Nanobody substitutions against small ribosomal subunit protein bS16

A lone tryptophan, on a helix beside a strand bearing a glutamate, marked the site on bacterial small ribosomal subunit protein bS16 where this nanobody was modelled. All structures here were predicted and all binding outcomes inferred from them; nothing was measured.

Target sequence: MAVKIRLKRMGAKKKPFYRIVVADSRSPRDGRFIETIGTYNPVAEPAEIKIDEELALKWLQNGAKPSDTRSLLSKQGLLEKFHNLKYGK

Starting nanobody: QVQLVESGGGMVQPGGSLRLSCAASGFPFEFGTMAWVRRAPGKGPEWVSTIISGGDGIYYADSVKGRFTISRDNAKNTLYLQMNSLKPEDTALYYCARNFNVLDYGNLKNMIYWGQGTQVTVSS

The two are predicted to dock like this:
């Protein structure tokens, strides 16, 4: 099964708020998801990212692909950590 | 440091009820998929129930369906197991565990962090 780490919009049109979710890549964007691993509030000051890093790394190791979350995961250092876990030993 | 601390075990007669609690710390509990696992005397660990972080799924082993209810309170960082209609075969050490692969929710290899357990004894 192909899974993706993507943003699910929860907020109002002028107040975006996102859940960071793992979903089957074949599911519709607003459809069923597997689980939530964090939240992203881009309009907070400063912008607020809450993520369970260990859970996110486990999903990346299990083959989950970032989609609209690639930049966010990179800024959190998670893509570098994933690379080091995959190739560092 | 992740900590999981179970409580609420005890001795109860068949048909009785107990409510187990698991206090969690050291990780964002609201995003954690949690499980209960039990170990009966002389036997290996047995998966009992799983609750997914987003509230999208609750699963039970066939042996406990209809009798046990898993729940969570994210404000209190606490996982619960309500056990009703208890049977002698429910006698076991009950562990709270964190599951890292919700797609394989009954597989104990995915349960990386475990508590020390709370004893449940069901006997006449």
């Amino acid at each position: 099964m192909a899974v993706k780490i993507r943003l699910k919009r929860m907020g109002a049109k002028k107040k975006p708020f996102y859940r960071i979710v793992v979903a089957d890549s074949r599911s519709p964007r607003d459809g069923r998801f597997i689980e939530t691993i964090g939240t992203y509030n881009p309009v907070a000051e400063p912008a607020e990212i809450k993520i369970d890093e260990e859970l996110a790394l486990k999903w990346l190791q299990n083959g989950a692909k970032p989609s609209d979350t690639r930049s966010l995961l990179s800024k959190q250092g998670l893509l570098e950590k994933f690379h080091n876990l995959k190739y560092g030993k | 440091q992740v900590q999981l601390v179970e409580s609420g075990g005890g001795m109860v007669q068949p048909g009785g009820s107990l409510r187990l609690s698991c206090a969690a710390s050291g990780f964002p509990f609201e995003f954690g998929t949690m499980a209960w696992v039990r170990r009966a005397p002389g036997k290996g660990p047995e998966w009992v129930s799983t609750i997914i972080s987003g509230g999208d799924g609750i699963y039970y082993a066939d042996s406990v369906k209809g009798r046990f209810t898993i729940s969570r309170d994210n404000a209190k960082n606490t996982l619960y197991l309500q056990m009703n209609s208890l049977k002698p075969e429910d006698t076991a050490l009950y562990y709270c565990a964190r599951n890292f692969n919700v797609l394989d929710y009954g597989n104990l290899k995915n349960m990386i962090y475990w508590g020390q357990g709370t004893q449940v004894t069901v006997s006449s």

Numbering ran sequentially along each chain, without an antibody scheme. Initially, binder F31 lay across the target strand T36 to T39, binder T33 and S53 hydrogen-bonded to target E35, and CDR3 covered target W59 and its neighbours. Each candidate was built on the best design so far, called the template.

Predicted affinity after S53R+R98N+N101D was greatly reduced, and the template stayed. In CDR2, S53 had hydrogen-bonded to target E35 and the T36 backbone. In CDR3, R98 had formed a salt bridge with target D52, while N101 grazed target W59. The candidate could not be placed reliably. Crowding at the strand and loss of the charge pair were plausible causes, but neither was isolated.

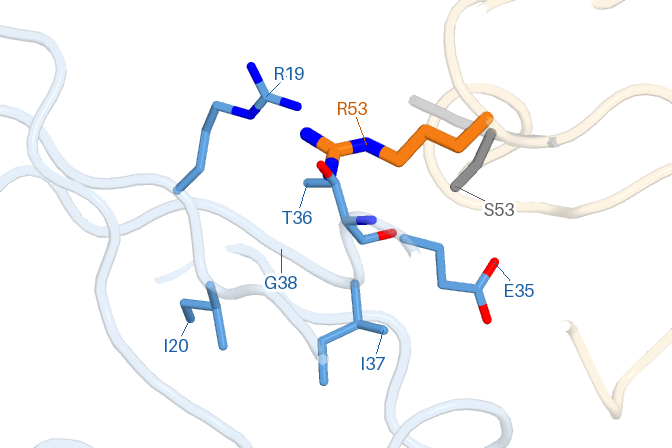
S53R laid onto the template's pose near target E35 and T36, with the old side chain gray, the new one orange and target residues blue. Throughout, dashed lines are the polar contacts of just the one model drawn; only those that persist from model to model count as bonds in the text.

N101Y was predicted to weaken binding sharply and was dropped. A small amide at the edge of target W59 became a bulky aromatic ring, and no dependable pose emerged. The faint original contact did not explain so large a loss.

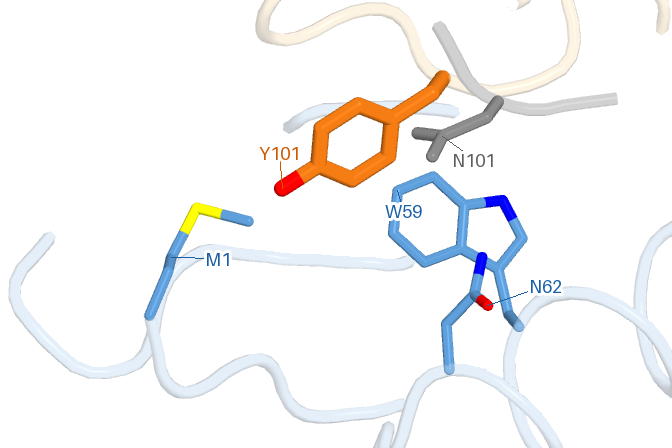
N101Y beside target M1, W59 and N62.

The G57L variant was computed to bind about as well as the template and was not kept. Neither glycine nor leucine at this CDR2 position touched the target consistently. Elsewhere, binder G32 gained a backbone hydrogen bond with target T36, binder F100 exchanged target E54 for W59 and N62, and binder V102 left target E35. These shifts may have cancelled out.

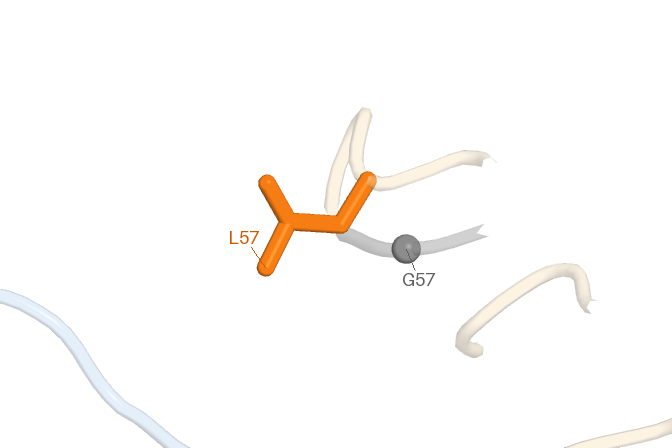
G57L, with no target residue close enough to be drawn.

When F27Y+R98Y+N101S was assessed, its predicted binding fell far below the template's, and it was discarded. Binder F27, in CDR1, had only brushed target D52, as binder N101 had target W59. The candidate's placement was uncertain. Tyrosine could not supply arginine's positive charge opposite target D52, making R98Y a suspect, although the other substitutions could have contributed.

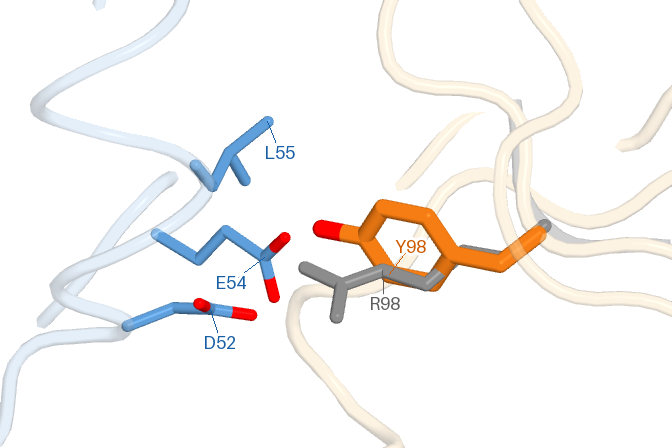
R98Y laid onto the template's pose near target D52, E54 and L55.

Relative to the template, F100D+N101T+V102R made the nanobody a much poorer predicted binder, and it was rejected. Binder F100 had rested against target E54, L55 and K58, and binder V102 against target I34, E35 and W59. No convincing complex remained. Burying new CDR3 charges against this partly hydrophobic surface was probably costly, though no single substitution could be blamed.

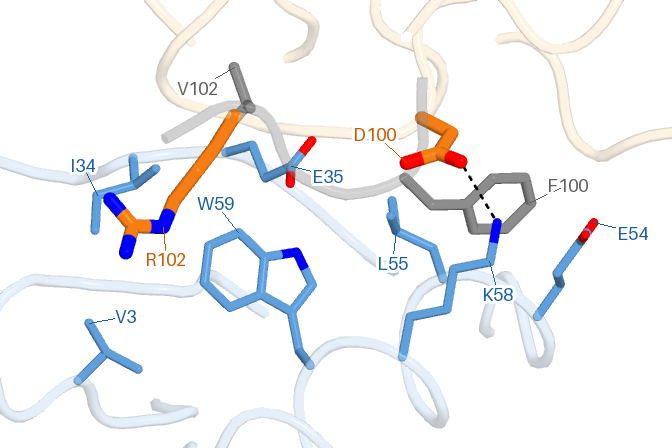
V102R and F100D among target I34, E35, E54, L55, K58 and W59.

Modelled affinity after I52N was greatly improved, and this candidate became the template. The CDR2 isoleucine had leaned on target E35, whereas asparagine hydrogen-bonded to the backbone of target I34. The backbone of binder G32 also paired with that of target T36, and the backbone of binder T33 bonded to target E35. An amide apparently suited the strand's polar groups better than a hydrocarbon did, and may have helped CDR1 settle alongside.

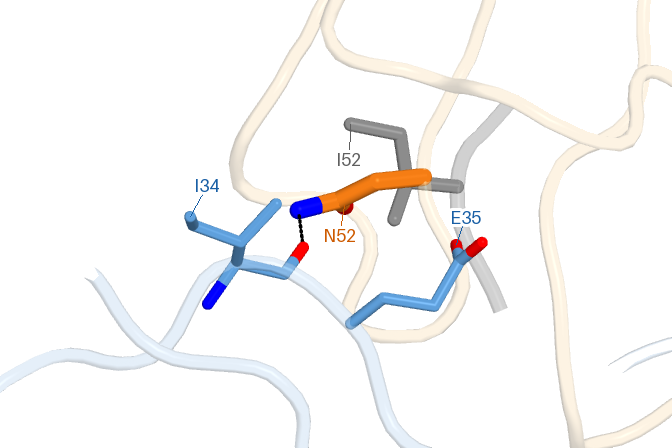
I52N beside target I34 and E35.

P28I+D56S+F100H weakened predicted binding severely and was not carried forward. Binder P28 had contacted target D52, binder D56 had skimmed target R32, and binder F100 had covered the target helix around L55. No trustworthy pose was found. The more polar histidine may have replaced phenylalanine poorly, but its effect was inseparable from the CDR1 and CDR2 changes.

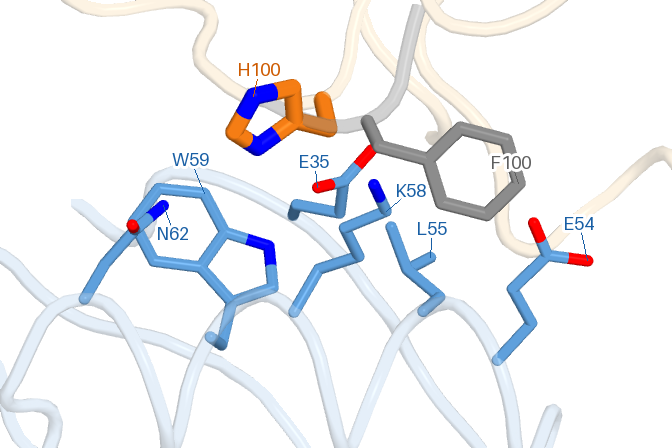
F100H near target E54, L55, K58 and W59.

The F31W variant was a far worse predicted binder than the template and was set aside. The CDR1 phenylalanine had fitted against target T36, I37, G38, T39, K50 and D52. With tryptophan the nanobody had no well-defined placement, suggesting that this niche could not accommodate a larger ring system.

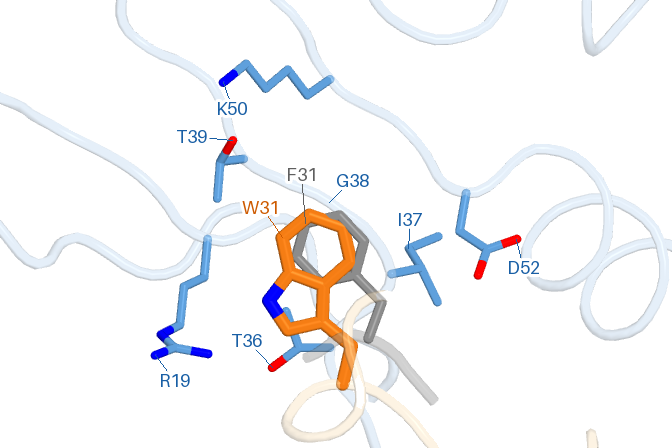
F31W beside target T36 to T39, K50 and D52.

On assessment, Y113N greatly underperformed the template in predicted binding, so tyrosine stayed. At the end of CDR3, it had both hydrogen-bonded to target E54 and lain against it. Asparagine was probably too short to do the same, although the modelled complex was too uncertain to show this.

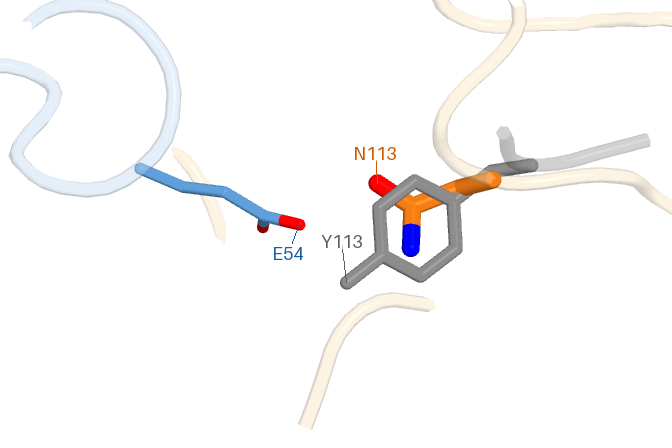
Y113N beside target E54.

Compared with the template, T33S made the nanobody a better predicted binder, and it was adopted. This CDR1 residue kept its backbone hydrogen bond to target E35, while the side-chain bond was not seen in this candidate. The contacts did not explain the gain, though removing threonine's methyl group may have eased a tight fit.

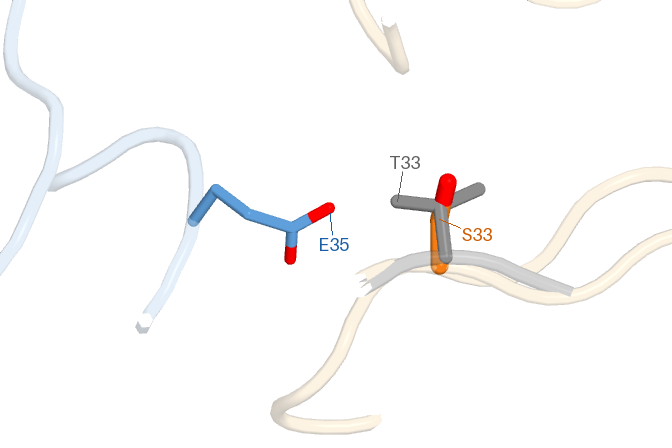
T33S beside target E35.

Computed affinity after P28T+G57L+V102I improved, and all three entered the template. Binder T28 gave up proline's contact with target D52. Binder L57 reached target I34, where glycine had merely grazed target R32, and binder I102 added I34 to its contacts with target E35 and W59. Binder S53 also settled against target T36. Better hydrophobic cover of target I34 was a plausible explanation, but credit belonged to the group, since G57L alone had been about neutral on an earlier template.

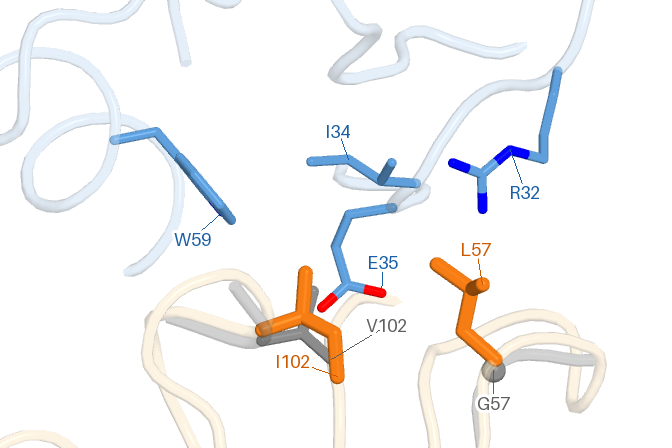
V102I and G57L around target R32, I34, E35 and W59.

F31V was predicted to weaken binding greatly and was rejected. Valine still touched target T36 and I37 but lost G38, T39, K50 and D52, and an added hydrogen bond from binder S53 to target T36 did not compensate. Together with F31W, this suggested a niche sized for phenylalanine.

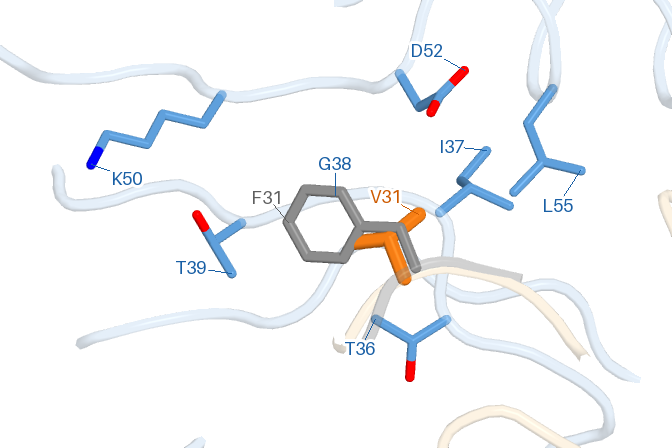
F31V near target T36 to T39, K50 and D52.

The S53H variant was modelled as a worse binder than the template, so serine remained. Histidine lay against target F33, E35 and T36 and hydrogen-bonded to T36. However, serine's bonds to target E35 vanished, as did a bond to E35 that binder S33 made in this template. The extra surface contact apparently could not repay the loss of partners for that carboxylate.

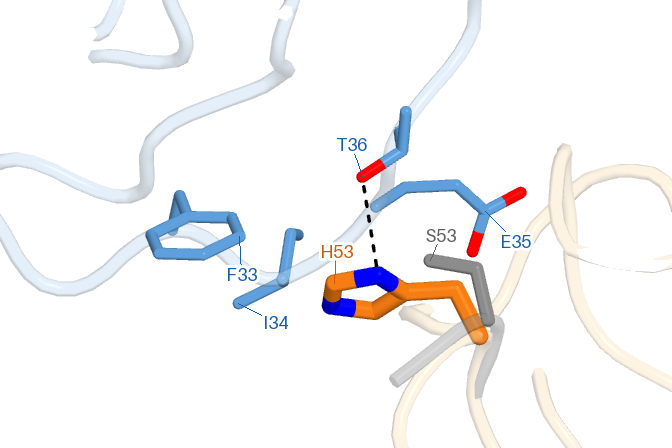
S53H beside target F33, I34, E35 and T36.

Once assessed, F100I trailed the template in predicted binding and was dropped. Isoleucine kept contact with target L55 and K58 but lost E54. Hydrophobicity alone seemed insufficient here, perhaps because a flat ring spanned more of the helix than a branched chain could.

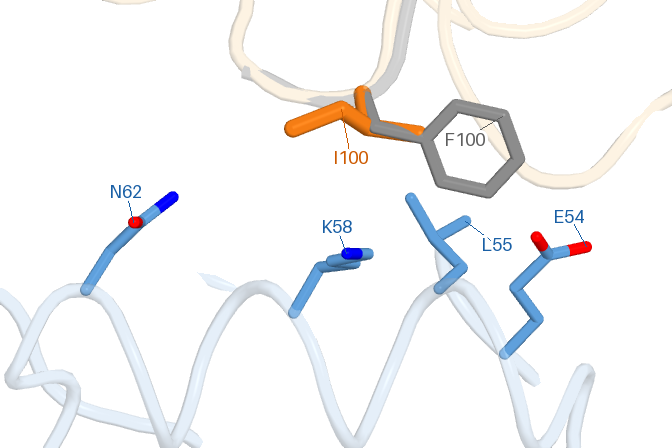
F100I near target E54, L55, K58 and N62.

Relative to the template, F27S gave a poorer predicted binder and was not retained. Phenylalanine had scarcely reached target D52, and serine made no lasting contact. So small a difference explained little, though the ring may have supported the shape of CDR1.

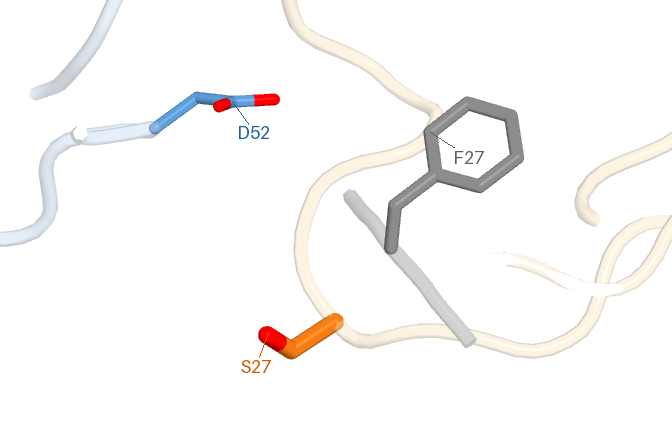
F27S near target D52.

Expected affinity after N101Y, now on the updated template, was essentially unchanged, and asparagine stayed. Tyrosine kept the contact with target W59 and added K58 and N62, while binder N110 gained a hydrogen bond to target K58. In exchange, packing was lost between binder S53 and target T36, and between binder I102 and target I34. The same substitution had been very damaging in the starting design, so its effect evidently depended on the surrounding sequence.

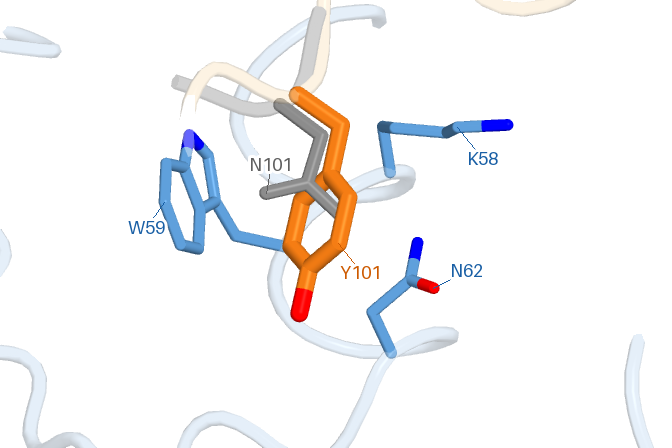
N101Y beside target K58, W59 and N62.

The highest-ranked design carried P28T+T33S+I52N+G57L+V102I. It had a confidently modelled interface and was predicted to bind far better than the start.

Its sequence: QVQLVESGGGMVQPGGSLRLSCAASGFTFEFGSMAWVRRAPGKGPEWVSTINSGGDLIYYADSVKGRFTISRDNAKNTLYLQMNSLKPEDTALYYCARNFNILDYGNLKNMIYWGQGTQVTVSS

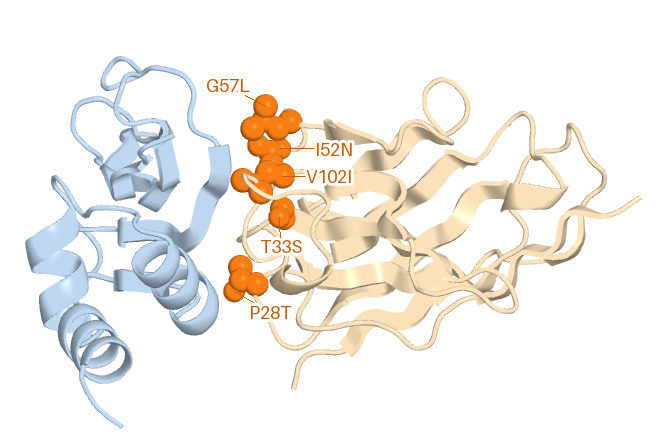
The whole final complex, with the target pale blue, the binder pale orange and side chains differing from the start as orange spheres.

Along the target strand from I34 to T36, the predictions favored small polar binder residues: N52 to bond with the backbone, S33 and S53 to surround target E35, and G32 pairing backbone to backbone. They favored phenylalanine at binder position 31, across the strand, and at 100, against the helix. The preferred design also placed aliphatic binder L57, I102 and L103 over the patch formed by target I34 and W59, with binder R98 opposite target D52 and binder Y113 against target E54. The predictions argued against resizing binder F31, enlarging S53, or removing the rings of F27, F100 and Y113. Less certainly, because the evidence came from combined substitutions, they also disfavored losing the charge of binder R98 or introducing charges at binder positions 100 and 102.